# A nanobody against a bacterial DUF1488 protein

The surface covered by this nanobody, on a bacterial DUF1488 domain-containing protein, comprised a β-strand, the loop that followed it, and a neighbouring helical stretch. The strand and loop offered backbone groups for hydrogen bonding, the loop displayed a tyrosine and a leucine, and the helical stretch set a phenylalanine among acidic side chains.

Target sequence: MYCEAIHCADTRTIRFAIYPDGLDGPRITAHISEAALRGLEDAPLHDDADLAEACEAHFDCIEAKALERYREAPSRPILLEAEDLSACALPH

Starting nanobody sequence: QLQLVESGGGLVQAGGSLRLSCTASGSVQLMGWFRQGPGKEREFVAYIRWSVGSTYYADSVKGRFTISRDNAKNTLYLQMNSLKSEDTAVYYCAAIARISVLGIVWGKGTRVTVSS

Modelled complex:
């Protein structure tokens, strides 16, 4: 399986999409920093495949945070940083 | 690349039932169904948000169709009850891969014909 997220080396982010209004709604582009992904893992993330796996492993939490940001400010670009995902690394 | 395999279409009399299935080859954030009747544009039927399992239906199918999933089999279902002739269509499984910017992935479709 290929992670279809696009690694943006210039900004050190992974680009992904959310669908807040479902399959019949708009696609909203969001970004998560490499630092945020590395903060979710105990082990180092060495390459794009590791980053993609980290996105996959934590996607439910990443999606939830991106959706929250969209609902708060739909017109604002979504960039998730390490502090945005601190709760994702902890049991709920 | 995410692949979708549908099954369960066929011929049924009005008032009858059918169950459609769609198996995904990888992880998804959303899965659902669209349909396209003769001479009509493709229209939304129902979807499920995979992470939380919440479901959403088009008004035209509410109360008659039930969407569900089996996480272990990575499979989406559409239980269609009280079928009407206007439900005649090719039904398409649709999905969004977990991390993706490429948009909707479509199945090949499965034909449902409701005779009166």
């Amino acid at each position: 399986m290929y992670c279809e997220a696009i690694h943006c080396a210039d900004t050190r982010t992974i680009r992904f999409a959310i669908y807040p209004d479902g399959l019949d709604g708009p696609r909203i582009t969001a970004h998560i920093s490499e630092a945020a992904l590395r903060g979710l893992e105990d082990a180092p993330l060495h390459d794009d495949a590791d980053l993609a796996e980290a996105c996959e492993a934590h996607f439910d939490c990443i999606e939830a945070k991106a959706l929250e940001r969209y609902r708060e400010a739909p017109s604002r670009p979504i960039l998730l940083e390490a502090e945005d995902l601190s709760a994702c690394a902890l049991p709920h | 690349q995410l692949q979708l395999v549908e099954s369960g279409g066929g011929l049924v009399q009005a008032g009858g039932s059918l169950r459609l299935s769609c198996t995904a080859s990888g992880s998804v954030q959303l899965m659902g169904w669209f349909r396209q009747g003769p001479g009509k544009e493709r229209e939304f039927v129902a979807y499920i948000r995979w992470s939380v399992g919440s479901t959403y239906y088009a008004d035209s199918v509410k109360g008659r169709f039930t969407i569900s999933r089996d996480n272990a089999k990575n499979t989406l279902y559409l239980q269609m009850n009280s079928l009407k002739s206007e439900d005649t269509a090719v039904y398409y499984c649709a999905a969004i891969a977990r991390i993706s910017v490429l948009g909707i992935v479509w199945g090949k479709g499965t034909r449902v014909t409701v005779s009166s």

All structures here were modelled, so every effect on binding is a prediction, not a measurement. Residues are numbered sequentially along each chain, without an antibody numbering scheme. Each round made one mutation in the parent sequence, the best nanobody to that point, and only improvements were carried forward.

## CDR3 and its base

Round 1 changed Arg98 to Trp in CDR3, the nanobody's third binding loop, and was expected to hurt binding. The arginine had formed a salt bridge with target Asp60, hydrogen-bonded to the backbone of Glu56 and lain against Phe59. Tryptophan gave no reliable model of the complex, plausibly because its neutral ring could not replace the charge.

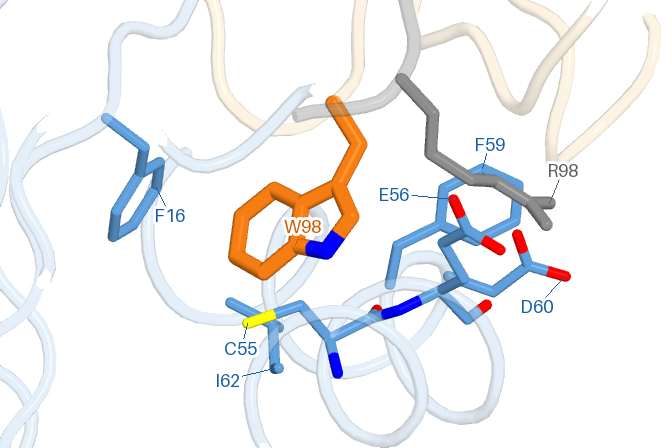
Arg98 to Trp, with the old side chain gray, the new one orange, and target residues including Glu56, Phe59 and Asp60 blue. The close-ups each come from a single predicted structure, whose polar contacts are dashed; a bond that most other predictions lack is treated as absent in the text.

Gly103 to Val, in round 2, was also expected to hurt. The glycine had only grazed target Tyr19 and Arg27, and the variant could not be placed with confidence. A branched side chain may have crowded this spot or restricted the loop's backbone.

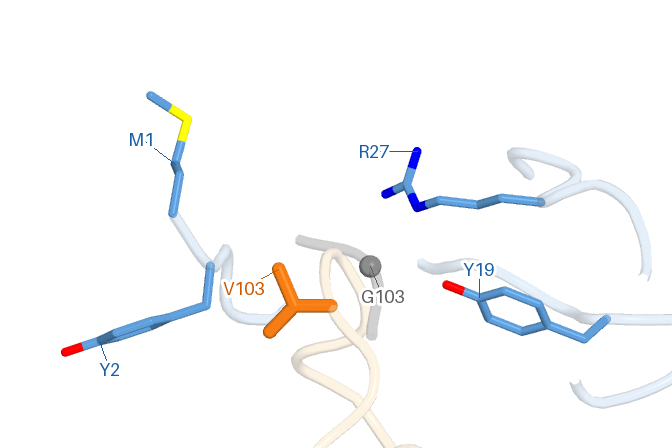
Gly103 to Val, near target Tyr19 and Arg27.

In round 3, Ala94 to Ile at the base of CDR3 was expected to hurt severely. Alanine had just reached target Leu23, whereas isoleucine left the binding geometry uncertain, suggesting little room for extra bulk.

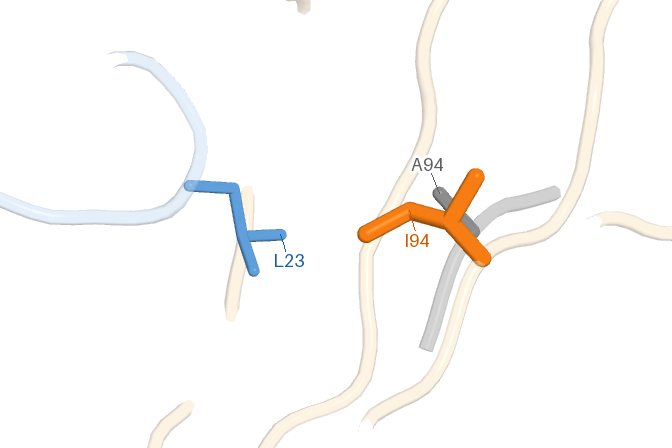
Ala94 to Ile, beside target Leu23.

Round 4 changed Ser100 to Leu, with little expected effect, and the parent sequence stayed. Serine had skimmed target Glu4, Ala5, Phe16 and Ala17. Leucine found no consistent partner, so its added hydrophobic surface apparently went unused.

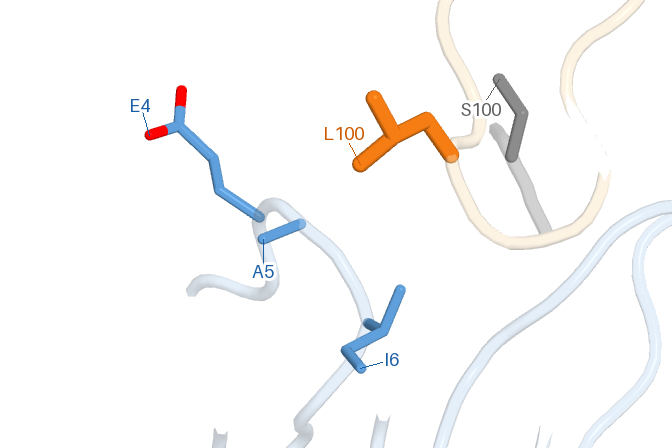
Ser100 to Leu, with target Glu4, Ala5 and Ile6.

## The acidic helical face

Arg49 to Lys, made in CDR2 in round 5, was expected to hurt badly. Arginine had joined two parts of the target, pairing with helical Glu63 while hydrogen-bonding to the loop backbone at Tyr19 and Pro20. Lysine kept the charge but yielded no dependable complex. Its single amino group probably could not span the partners reached by a broad guanidinium group.

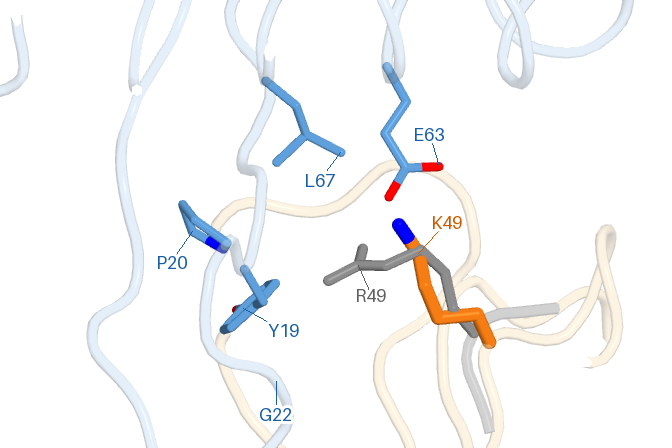
Arg49 to Lys, with target Tyr19, Pro20 and Glu63.

Round 6 tried Arg98 to Tyr, which was expected to hurt. No trustworthy arrangement replaced the arginine's contacts with target Glu56, Phe59 and Asp60. Together with the tryptophan result, this implied that aromatic packing was a poor substitute for a flexible cation on this acidic surface.

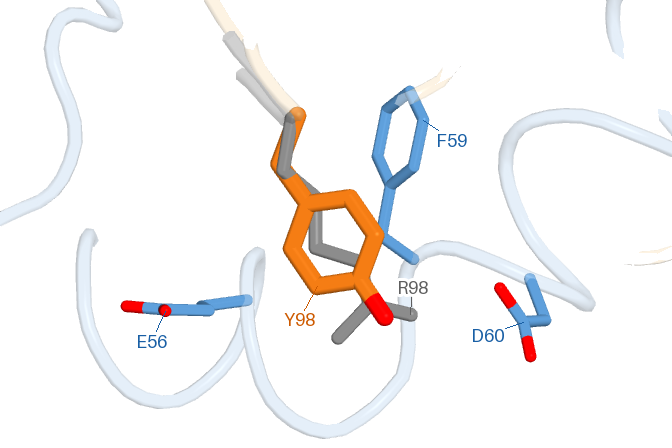
Arg98 to Tyr, facing target Glu56, Phe59 and Asp60.

With Arg49 to Phe in round 7, the expected harm was large. A phenyl ring could supply neither the salt bridge to target Glu63 nor the backbone hydrogen bonds, and the nanobody's placement became doubtful. Both replacements pointed to a need for arginine's charge and geometry together.

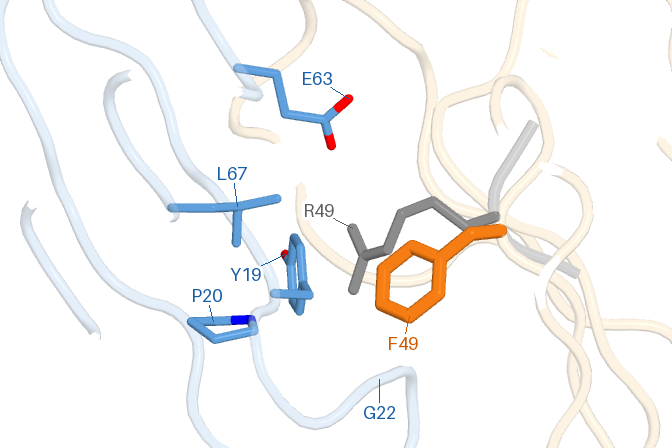
Arg49 to Phe, with target Tyr19, Pro20 and Glu63.

## The target's loop and the interface rim

Round 8, Leu102 to Gly in CDR3, was expected to make little difference and was not retained. Leucine had rested on target Glu4, while glycine made only glancing contact with Tyr19 and Arg27. The lost packing seemed to contribute little.

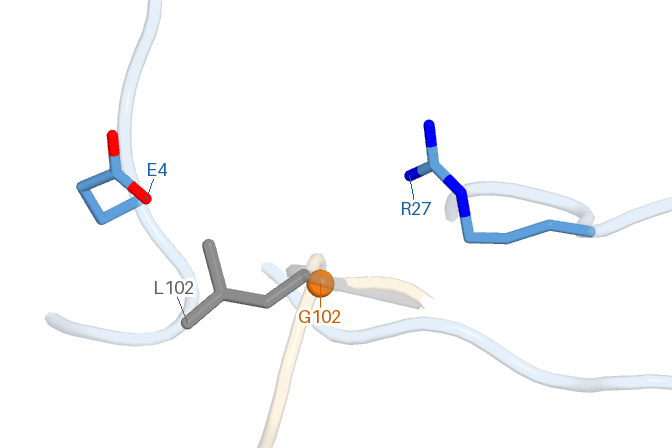
Leu102 to Gly, with target Glu4 and Arg27.

Gly32 to Asp, on the strand following CDR1, was expected to hurt greatly in round 9. Glycine had sat at the edge of target Leu23, which was surrounded by nanobody Leu30, Phe34, Tyr47, Ile96 and Ile104. The variant had no convincing bound arrangement, perhaps because it forced both bulk and charge into this hydrophobic enclosure.

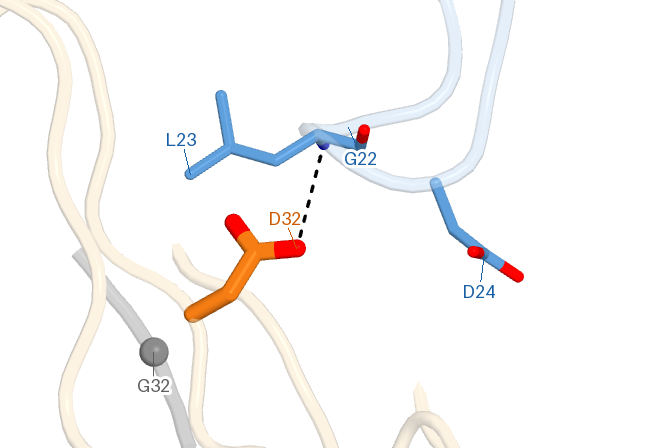
Gly32 to Asp, near target Gly22, Leu23 and Asp24.

In round 10, the CDR3 mutation Ile104 to Phe was expected to hurt. Both side chains pressed against target Leu23, so the contacts did not explain the difference.

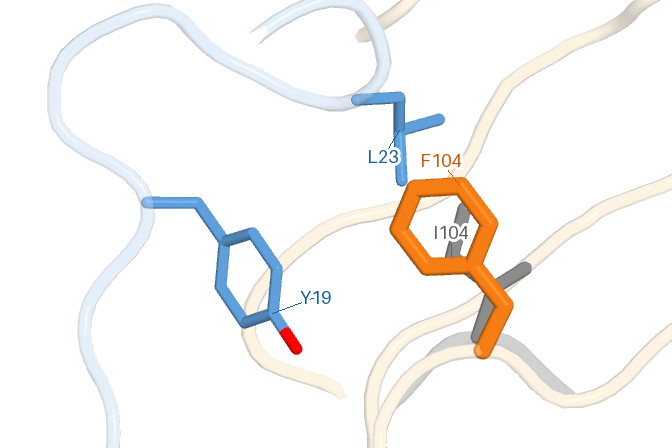
Ile104 to Phe, with target Tyr19 and Leu23.

No appreciable change was expected from Ser100 to Val in round 11, and serine stayed. Valine merely brushed target Glu4 in place of serine's light contacts. Like leucine, it apparently found no hydrophobic pocket to fill.

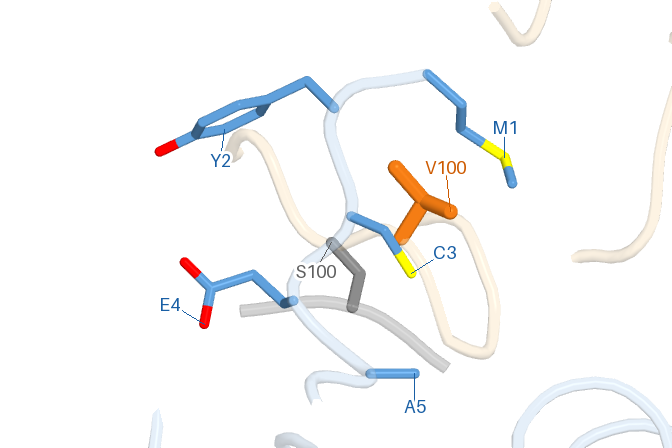
Ser100 to Val, alongside target Met1 through Ala5.

## Between the strand and the helical face

Round 12 changed Gln29 to Val in CDR1, a mutation expected to hurt. Glutamine had hydrogen-bonded to the backbone of target Ala17 while leaning on Phe59. The valine complex was too uncertain to interpret, but a short, nonpolar side chain could not have made that bond.

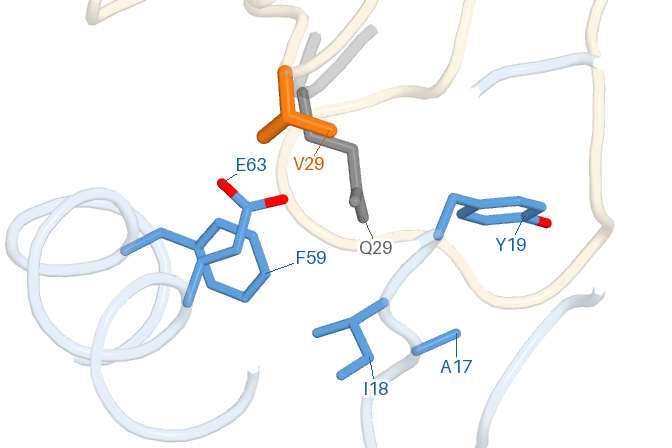
Gln29 to Val, with target Ala17, Tyr19 and Phe59.

Ile99 to Val, in round 13, was expected to help, and it entered the parent sequence. Isoleucine in this CDR3 position had touched target Cys3, Ala5, Phe16, Cys55 and Phe59, with a main-chain hydrogen bond to Ala5. Valine instead settled against helical Cys55, Glu56 and Phe59. The smaller residue may have seated the loop better, although the contacts alone did not establish why.

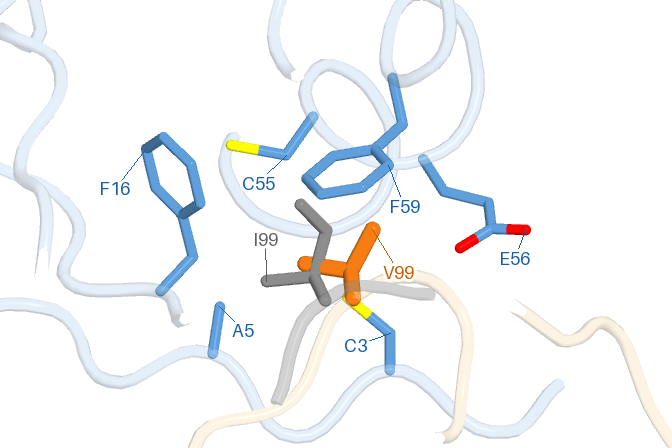
Ile99 to Val, with target Ala5, Cys55, Glu56 and Phe59.

Built on the Val99 parent sequence, Ser51 to Tyr in round 14 was expected to hurt. This CDR2 serine had lightly touched target Asp60 and Glu63, whereas tyrosine lay against Asp60. Covering a carboxylate with a ring may have cost hydration without adequate return.

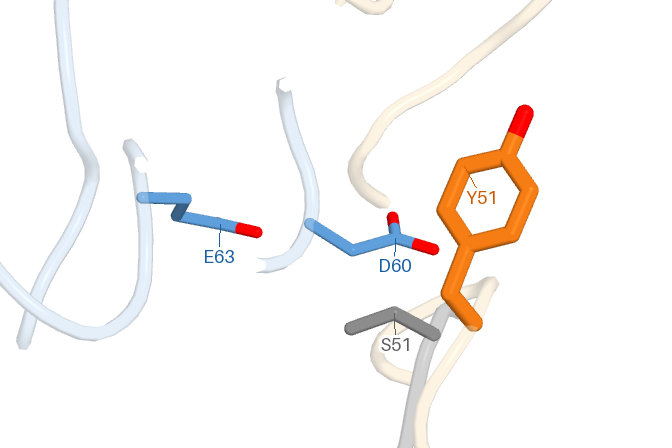
Ser51 to Tyr, facing target Asp60 and Glu63.

## Where CDR3 met the target's loop

Round 15, Gly103 to Tyr, was expected to hurt. Glycine had been in faint contact with target Tyr19 and Arg27, and tyrosine scarcely reached Tyr19. Elsewhere, nanobody Ser27 and Ser51 gained hydrogen bonds to target Glu56 and Glu63, respectively. However, nanobody Arg98 lost its hydrogen bond and salt bridge to target Glu56, and Val99 came away from target Phe59. As with valine, replacing this glycine may have distorted CDR3.

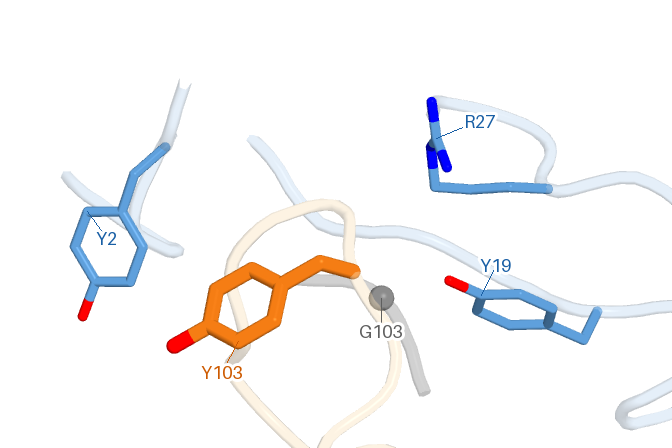
Gly103 to Tyr, near target Tyr2, Tyr19 and Arg27.

In round 16, Ile96 to Val was expected to help and was carried forward with Val99. Isoleucine had contacted target Tyr19 and Leu23. Valine kept Tyr19, against which nanobody Gln29 now also packed. Removing a methyl group perhaps let the neighbouring side chains fit more closely around that ring.

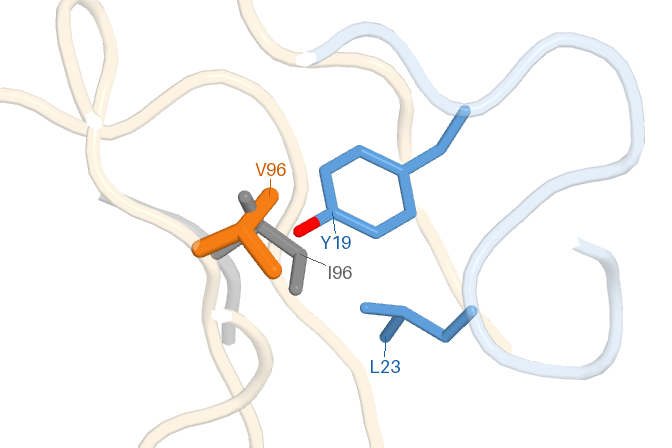
Ile96 to Val, with target Tyr19 and Leu23.

Ile104 to Lys, added to both valines in round 17, was expected to help and was kept. Lysine preserved isoleucine's contact with target Leu23 and added a hydrogen bond to its backbone, while nanobody Phe34 gained contact with target Asp24. Lysine's hydrocarbon stem and amino tip probably served separate purposes, a combination that neither isoleucine nor phenylalanine offered.

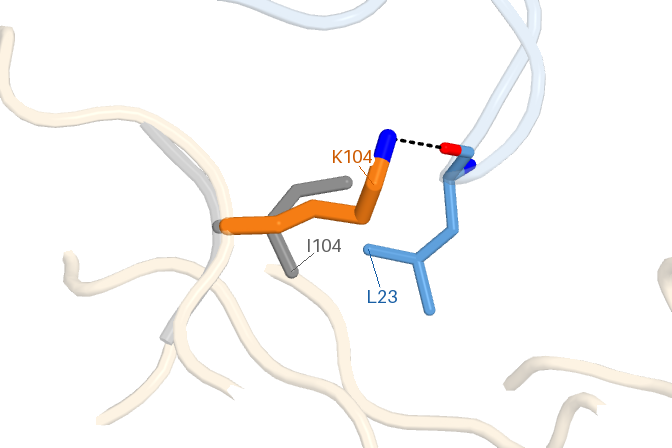
Ile104 to Lys, beside target Leu23.

## The whole interface

The best design combined Ile96 to Val, Ile99 to Val and Ile104 to Lys. It was predicted to bind far better than the starting nanobody, and its interface was modelled with confidence.

Final nanobody sequence: QLQLVESGGGLVQAGGSLRLSCTASGSVQLMGWFRQGPGKEREFVAYIRWSVGSTYYADSVKGRFTISRDNAKNTLYLQMNSLKSEDTAVYYCAAVARVSVLGKVWGKGTRVTVSS

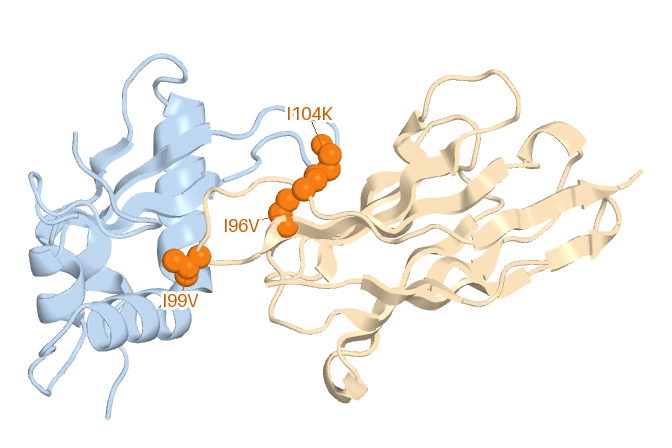
The final complex, with the target pale blue, the nanobody pale orange, and side chains that differ from the start as orange spheres.

Around the target's Tyr19 and Leu23, the predictions favored a close hydrophobic fit, supplied by nanobody Leu30, Phe34, Tyr47 and Val96, which touched both residues in the final model. Lys104 added packing and a backbone hydrogen bond. On the acidic helical face, they favored arginines at nanobody positions 49 and 98, a small polar Ser51, and a compact Val99 against target Phe59. Along the strand, they favored a hydrogen-bonding side chain, nanobody Gln29, reaching the backbone of target Ala17.

Nanobody positions 100 and 102 tolerated the replacements tried. The predictions argued against bulk or charge at Gly32, larger residues at Ala94 and Gly103, aromatic rings at positions 49, 51, 98 and 104, and treating lysine as a stand-in for Arg49.